The target is a nitroreductase family protein.

Target sequence: MQRDQEPPCGIHPLLAERFSPYAFDPSTVLDDHSLGLLLEAARWAPSAGNSQPWGFFTSRPGEPDHERVVRHLAPSSARWATDAALLVVTLARRHVGDTRLLYSEFADYDLGQAIAHMTVQAQAMGLAAHQFRAFDMEGLTKELGPNPGWVIISMIALGKAAEEPPERRDRRSVADLLSAPWSPSE

Starting nanobody, numbered sequentially along the chain: QVQLAESGGGLVQAGGSLRLSCAASGRGFSINAMGWFRQAPGKERDFVAGISWLSGETYYADSVKGRFTITRDNYKNTLYLQMDSLKPEDTAVYYCKGVFAIRGRPGLEEVWGQGTLVTVSS

Predicted complex (target, then binder):
């Protein structure tokens, strides 16, 4: 597999330069305006049938809700995520209330689009975002008590990166994106 | 703005069949999902069957799997429930529920039909 060293000229730098740090500057404070812009970026994502099946629970260091989130981090993520200026718990609406009727079959997919918008917006603001799953899902769900039909999907740590992007960033080639799902030609 | 109208209920002998229909009507909507629920006398409304409108993927309550078939006509905005091998315990008012995107509104809206009675006699 051939490694690409740098993205080609012509893609937006926000897409090319973003990365997921394992170190954040704990002195960075995210004000209400900046939090609003991150959520606004997510709000403008496309969704199937305009279903907008996404939700977020946010907390910043020093807020009462922050400890409610932090206590459910896995040891591996607690080492670095607690230094972020913001933790975002992401949720998808999978069902209509506590019934088995699906709200949208694309709920998780559309949440991913909203999160990608938020991530690019963070980069534009000089922040970095690291989405992760290393937390106690059952405990966090019980802690936050989302309405029936909503499911926690992931968490995002956002803040000023306290490390440089890796010098090398491995990506499969564009050709691989086109070929990988299919059997090779004879 | 979206209305659901069920039809096709009635009296049938055990072992018989019925086909329910639910037509969605109104202005400026699209369908995300539709499903059937039922409420037996003195009981809560229970899920019966659902369909993801775009993919056509179906799912059923265990009590009806293998006997009931949910389908849709995307062109007519109509949901169907074919009920075969009916049992007296299937006696209930059957309700259609839909999840709709309404033009110019954020999010999806949930709408119930008025219901159609199915009586299965022994």
């Amino acid at each position: 597999m051939q490694r690409d060293q740098e993205p080609p000229c012509g893609i937006h730098p926000l897409l090319a330069e973003r990365f997921s740090p394992y170190a954040f500057d704990p002195s960075t404070v995210l004000d209400d305006h900046s939090l609003g812009l991150l959520l606004e970026a997510a709000r403008w994502a496309p969704s199937a049938g305009n279903s907008q099946p996404w939700g977020f629970f946010t907390s910043r260091p020093g807020e009462p809700d922050h400890e409610r989130v932090v206590r459910h981090l896995a040891p591996s993520s607690a080492r670095w995520a607690t230094d972020a200026a913001l933790l975002v718990v992401t949720l998808a609406r999978r069902h209509v209330g506590d019934t088995r009727l699906l709200y949208s079959e694309f709920a998780d997919y559309d949440l991913g689009q909203a999160i990608a918008h938020m991530t690019v917006q963070a980069q534009a603001m000089g922040l970095a975002a690291h989405q992760f799953r290393a937390f106690d899902m059952e405990g966090l769900t019980k802690e936050l008590g989302p309405n029936p039909g909503w499911v926690i999907i992931s968490m995002i740590a956002l803040g000023k990166a306290a490390e440089e992007p890796p010098e090398r960033r491995d990506r499969r080639s564009v050709a691989d994106l086109l070929s990988a799902p299919w059997s090779p030609s004879e | 703005q979206v209305q659901l109208a069920e039809s096709g209920g009635g009296l049938v002998q055990a072992g018989g069949s019925l086909r329910l229909s639910c037509a969605a009507s109104g202005r400026g909507f699209s369908i995300n999902a539709m499903g059937w629920f039922r409420q037996a006398p003195g009981k809560e409304r229970d899920f019966v069957a659902g369909i993801s409108w775009l993919s056509g993927e179906t799912y059923y309550a265990d009590s009806v799997k293998g006997r009931f078939t949910i389908t849709r006509d995307n062109y007519k905005n109509t949901l169907y429930l074919q009920m075969d091998s009916l049992k007296p315990e299937d006696t209930a008012v059957y309700y259609c529920k839909g999840v709709f995107a309404i033009r110019g509104r954020p999010g999806l809206e949930e709408v119930w039909g008025q219901g159609t009675l199915v009586t299965v006699s022994s």

All structures and effects on binding described here are computed rather than measured.

The G107K mutant is predicted to associate with the target far less readily than the starting design. Gly107, in CDR3 of the binder, lies in faint contact with target Asn50, Ser51, Gln52 and Tyr103. The mutant has no reliable pose, so the contacts of the lysine are unknown. A long, charged side chain may not fit so near the target loops, or CDR3 may need a backbone conformation that glycine adopts most easily.

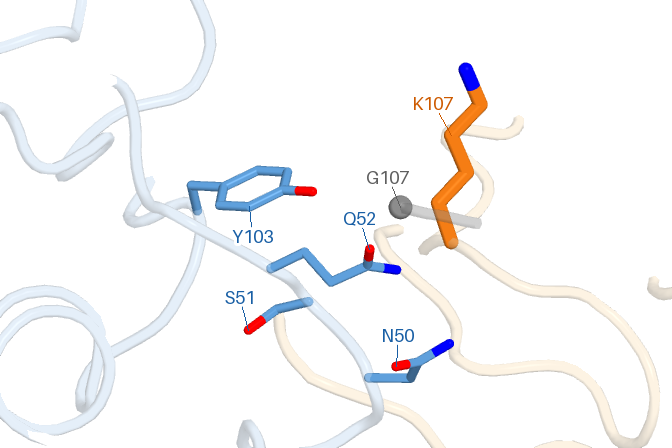
G107K beside target Asn50, Ser51, Gln52 and Tyr103, with the old residue in gray, the new one in orange and target residues in blue. Throughout, dashed lines are the polar contacts of just the one model drawn; some don't hold up in repeat predictions, and the text doesn't count them.

If K97R/G107F is introduced, binding is predicted to be severely impaired relative to the starting design. Binder Lys97, at the base of CDR3, originally rests against target Leu101, and neither new side chain can be placed with confidence. Arginine preserves the positive charge, whereas phenylalanine adds a bulky ring where there was no side chain. Position 107 is therefore the likelier cause, although this mutant does not separate the two substitutions.

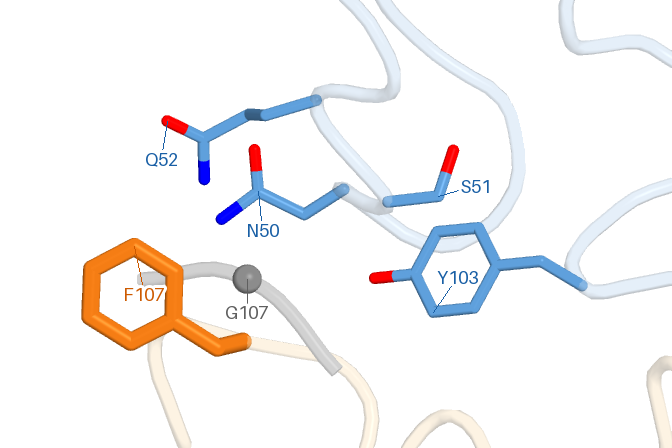
G107F beside target Asn50, Ser51, Gln52 and Tyr103.

In terms of predicted binding, P106E/G107T is a step backward from the starting design. Binder Pro106, also in CDR3, only grazes target Asn50 and Gln52, and the bound arrangement of the mutant is uncertain. Adjacent proline and glycine residues often shape a tight turn, so replacing both may disturb the loop even though few direct contacts are at stake.

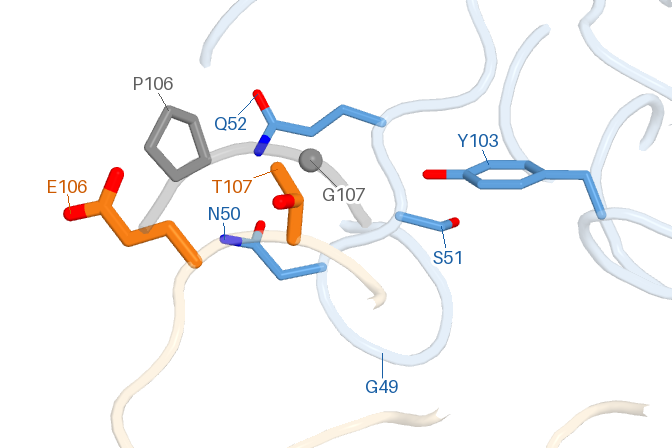
P106E/G107T with target Gly49, Asn50, Ser51, Gln52 and Tyr103.

The G107N mutant is expected to be a much worse binder than the starting design. No dependable model shows how the asparagine meets the target surface around Asn50 and Tyr103. Asparagine is neutral, smaller than lysine and relatively tolerant of the backbone angles that glycine favors. Its poor result suggests that the difficulty at this position has more to do with room than with charge.

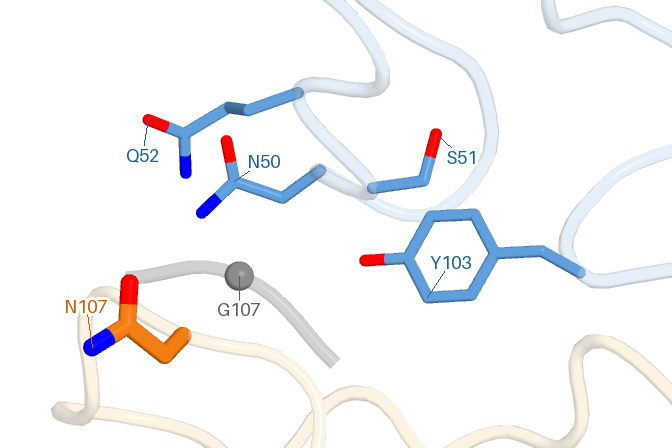
G107N laid onto the pose of the earlier design, with target Asn50, Ser51, Gln52 and Tyr103.

The S52N mutant is modelled to bind less tightly than the starting design. Ser52, in CDR2 of the binder, makes only marginal contact with target Leu102 and Glu105, and the position of its replacement is unresolved. A larger polar group may be a poor neighbor for the target leucine, since an amide is costly to bury without hydrogen-bond partners.

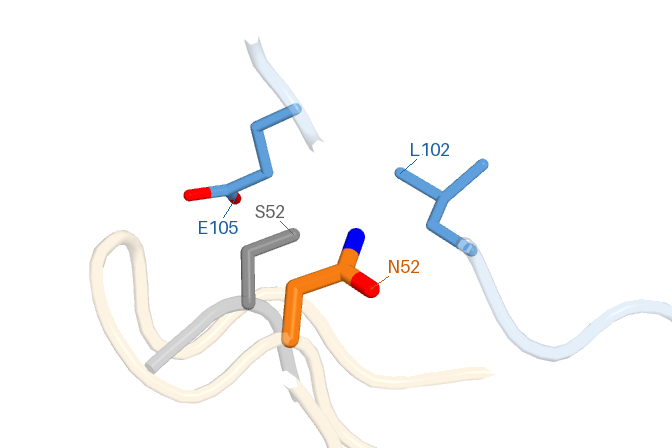
S52N beside target Leu102 and Glu105.

The G35A/E110D mutant looks, by prediction, like a worse binder than the starting design. Before the change, binder Gly35 in CDR1 brushes target Leu101, while binder Glu110 in CDR3 forms a salt bridge with target Arg93 and lies against target Val96. The mutant yields no trustworthy pose. Aspartate keeps the charge but is one methylene shorter and may not reach as well, and alanine may crowd the target leucine. Either substitution could account for the loss.

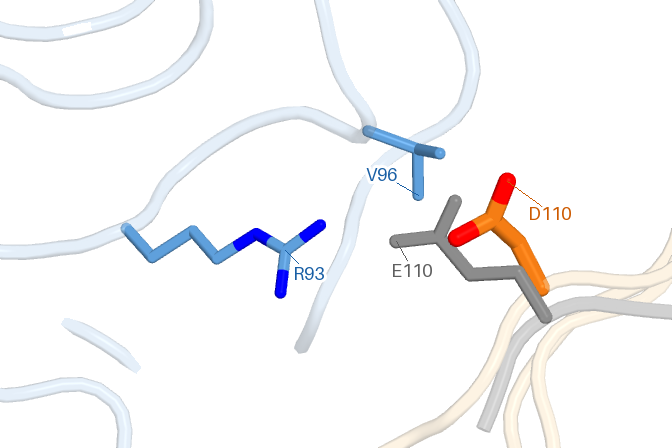
E110D beside target Arg93 and Val96.

The G35T/S55R mutant is computed to associate far less readily than the starting design. Binder Ser55, in CDR2, originally forms a hydrogen bond with target Glu105. An arginine could in principle pair with that glutamate, but there is no credible model of the complex to support this. Threonine meanwhile brings a branched side chain close to target Leu101. Both mutants that enlarge binder Gly35 fare poorly, which is consistent with crowding, but neither isolates that position.

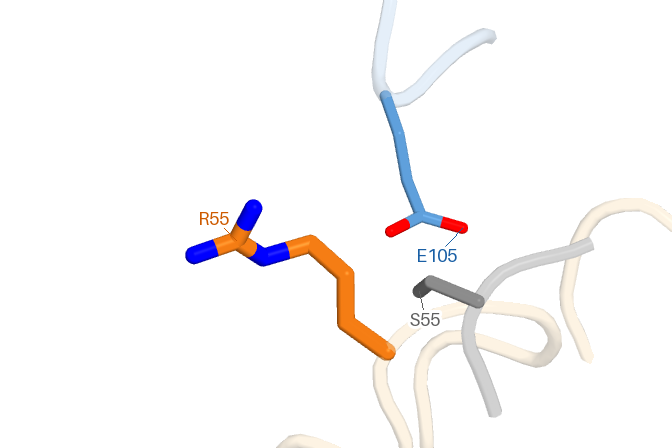
S55R beside target Glu105.

If S52L/K97R is introduced, predicted binding improves over the starting design, and this mutant becomes the best design so far. Binder Leu52 packs against target Leu102 and Glu105, which the serine scarcely reached. Binder Arg97 lies on target Leu101 as the lysine did, and a contact between binder Leu54 and target Phe106 is lost. The added nonpolar packing at position 52 is a plausible source of the gain and would explain why leucine fares differently from the similarly sized but polar asparagine. A contribution from the arginine cannot be excluded, and both substitutions are carried forward.

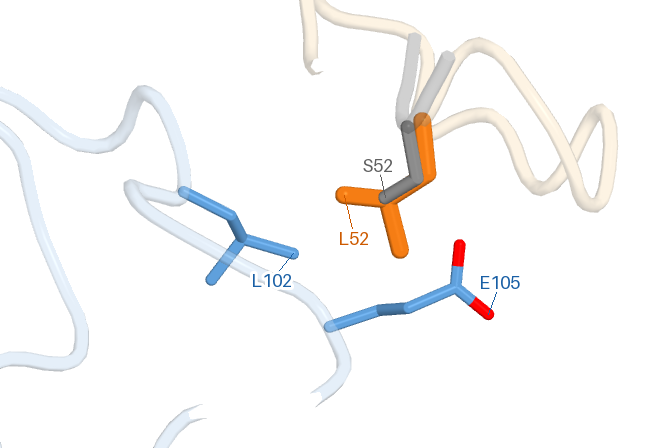
S52L beside target Leu102 and Glu105.

In terms of computed binding, A33S is an improvement over the best design so far and is retained. Ala33, in CDR1 of the binder, has little contact with target Leu102, whereas serine forms a hydrogen bond to the backbone of that residue. The hydroxyl adds little volume, and the gain probably comes from giving a main-chain polar group of the target loop a partner without crowding it.

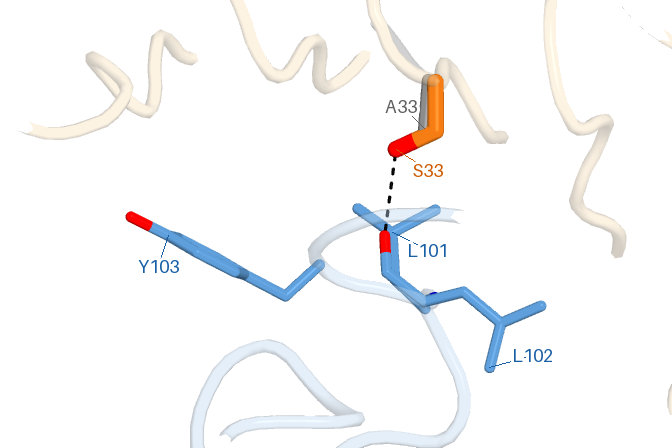
A33S with target Leu101, Leu102 and Tyr103.

Adding N32S is expected to give a better binder than the best design so far, and this substitution is also kept. Binder Asn32, in CDR1, is hydrogen-bonded to the backbone of target Tyr103 in the preceding design, and serine makes a bond to the same backbone. The contacts therefore do not explain the gain, although the smaller side chain may form the bond with less strain.

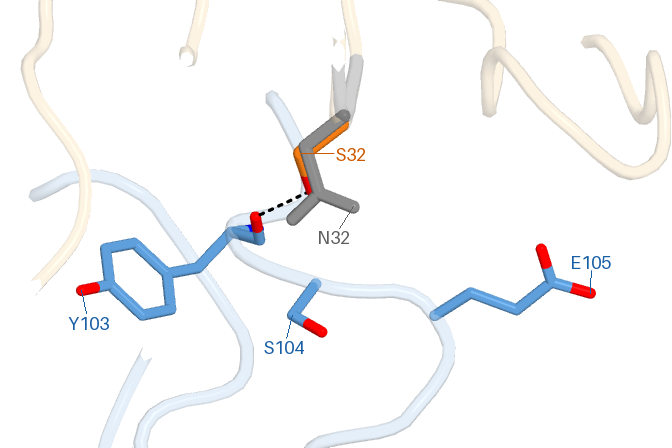
N32S with target Tyr103, Ser104 and Glu105.

The V99K mutant is predicted to bind far less tightly than the best design so far. Binder Val99, in CDR3, sits against target Leu101 and Tyr103, where a compact hydrophobic residue suits the aliphatic and aromatic surfaces. The mutant cannot be positioned reliably. Lysine probably disrupts this patch by bringing extra length and a charge that is unfavorable to remove from water.

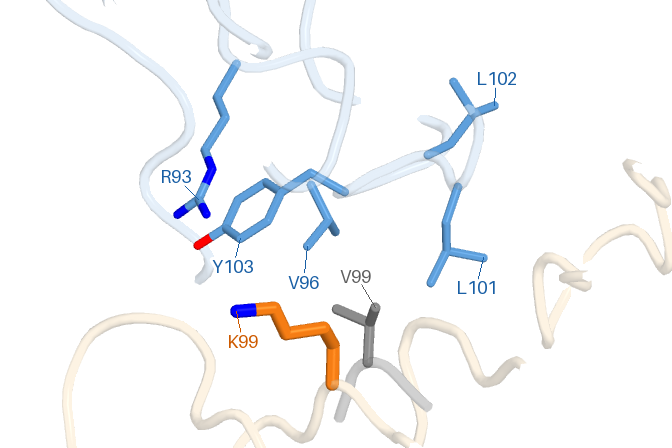
V99K with target Arg93, Val96, Leu101, Leu102 and Tyr103.

In the models, G107A looks like a worse binder than the best design so far. In that design, binder Gly107 forms a main-chain hydrogen bond with the backbone of target Asn50. Alanine loses this bond and only skims target Asn50, Ser51 and Tyr103. The backbone of binder Pro106 gains a hydrogen bond to target Gln52, apparently without making up the difference. Even a methyl group seems enough to shift the loop, in line with the results for larger residues here.

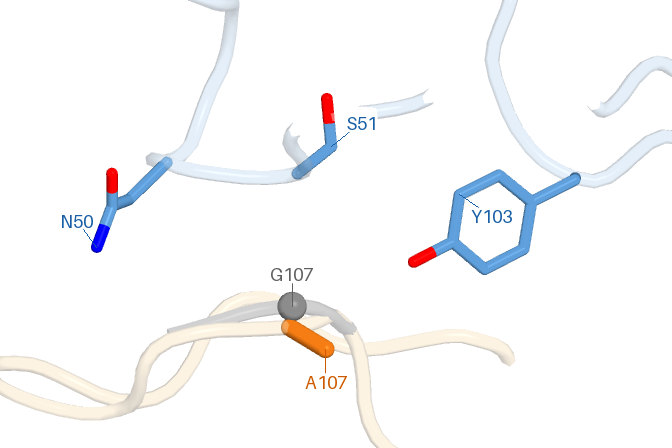
G107A beside target Asn50, Ser51 and Tyr103.

The Y59S mutant is predicted to associate less readily than the best design so far. Binder Tyr59, in CDR2, both packs against target Leu102 and forms a hydrogen bond to its backbone. Serine does neither and is left in slight contact with target Arg100. Nearby, target Leu101 gains a contact with binder Phe47 and loses one with binder Val99. A hydroxyl alone appears insufficient, presumably because the tyrosine ring supplies both a packing surface and the reach needed for the bond.

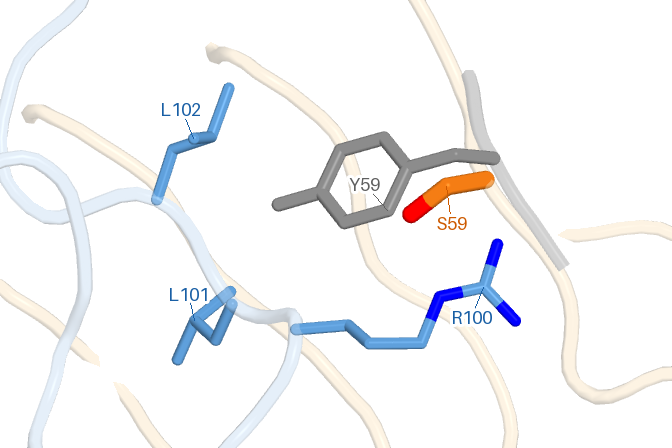
Y59S with target Arg100, Leu101 and Leu102.

If L108Y is introduced, predicted binding is about the same as for the best design so far, and the substitution is not carried forward. Binder Leu108, in CDR3, lies against target Ser51 and Tyr103 and bonds to the latter through its own backbone. Tyrosine preserves these interactions, extends the packing to target Gly49 and Ser104, and adds a hydrogen bond to the backbone of target Ala48. The contacts do not explain the absence of a gain. The cost of desolvating or accommodating the larger, more polar side chain may offset the new interactions.

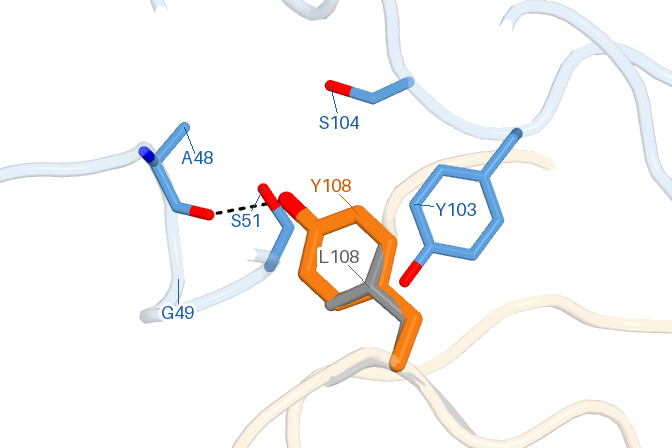
L108Y with target Ala48, Gly49, Ser51, Tyr103 and Ser104.

In terms of modelled binding, L52T/R105G is a large step backward from the best design so far. Binder Thr52 still meets target Glu105 but lacks the packing that leucine made with target Leu102. In CDR3, binder Arg105 hardly contacts target Asn50, and its replacement by glycine gives a backbone hydrogen bond to that residue. Further hydrogen bonds appear from binder Ser55 to target Glu105 and from the backbone of binder Pro106 to target Gln52. However, binder Val99 no longer packs against target Leu101, and binder Gly107 loses its bond to target Asn50. The new polar contacts seem a poor exchange for those lost, although the effect cannot be assigned to either substitution alone.

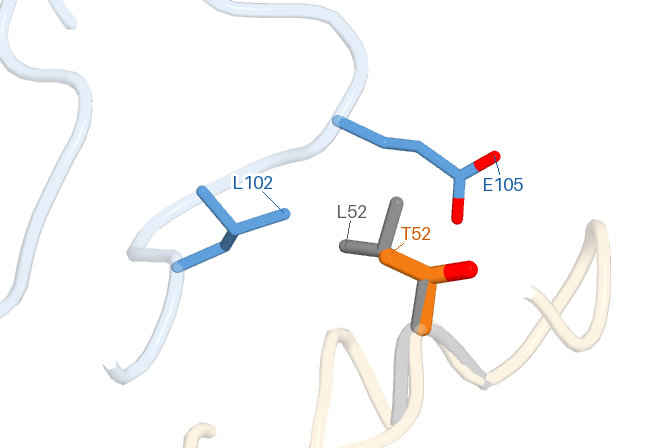
L52T beside target Leu102 and Glu105.

The best design overall carries N32S/A33S/S52L/K97R. It is predicted to bind far better than the starting nanobody, and its interface is modelled with confidence.

Final sequence: QVQLAESGGGLVQAGGSLRLSCAASGRGFSISSMGWFRQAPGKERDFVAGILWLSGETYYADSVKGRFTITRDNYKNTLYLQMDSLKPEDTAVYYCRGVFAIRGRPGLEEVWGQGTLVTVSS

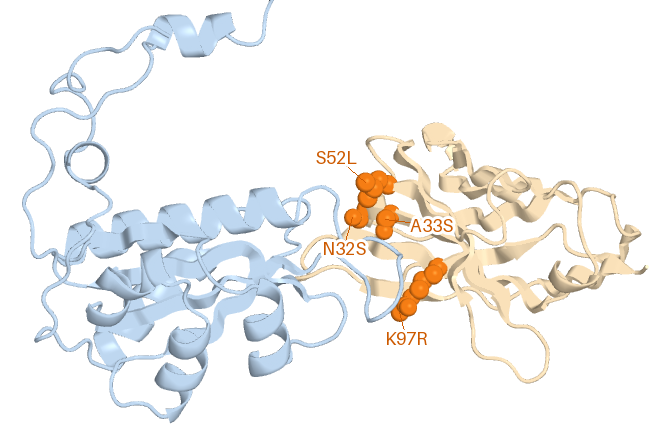
The final complex, with the target in pale blue, the binder in pale orange and the side chains of N32S/A33S/S52L/K97R as orange spheres.

The predictions favor a binder that covers the side chains of the target loop from Thr99 to Glu105 while forming hydrogen bonds to its backbone. On the binder, hydrophobic packing comes from Leu52, Val99 and the framework residues Phe37 and Phe47, with the long Arg97 side chain alongside. Small hydroxyl-bearing residues at binder positions 32 and 33 suit the target backbone, and Tyr59 supplies both packing and a hydrogen bond. Binder position 108 accepts leucine or tyrosine about equally. Glycine is preferred at binder position 107, next to target Asn50, and glutamate at 110 retains the salt bridge to target Arg93.

The predictions disfavor a side chain at binder position 107, lysine at 99, asparagine at 52 and loss of the aromatic ring at 59. Threonine at 52, enlargement of Gly35 and shortening of Glu110 also appear unfavorable, although each is seen only together with another substitution. Additional contacts do not by themselves improve predicted binding, particularly when they come at the expense of packing against target Leu101 and Leu102.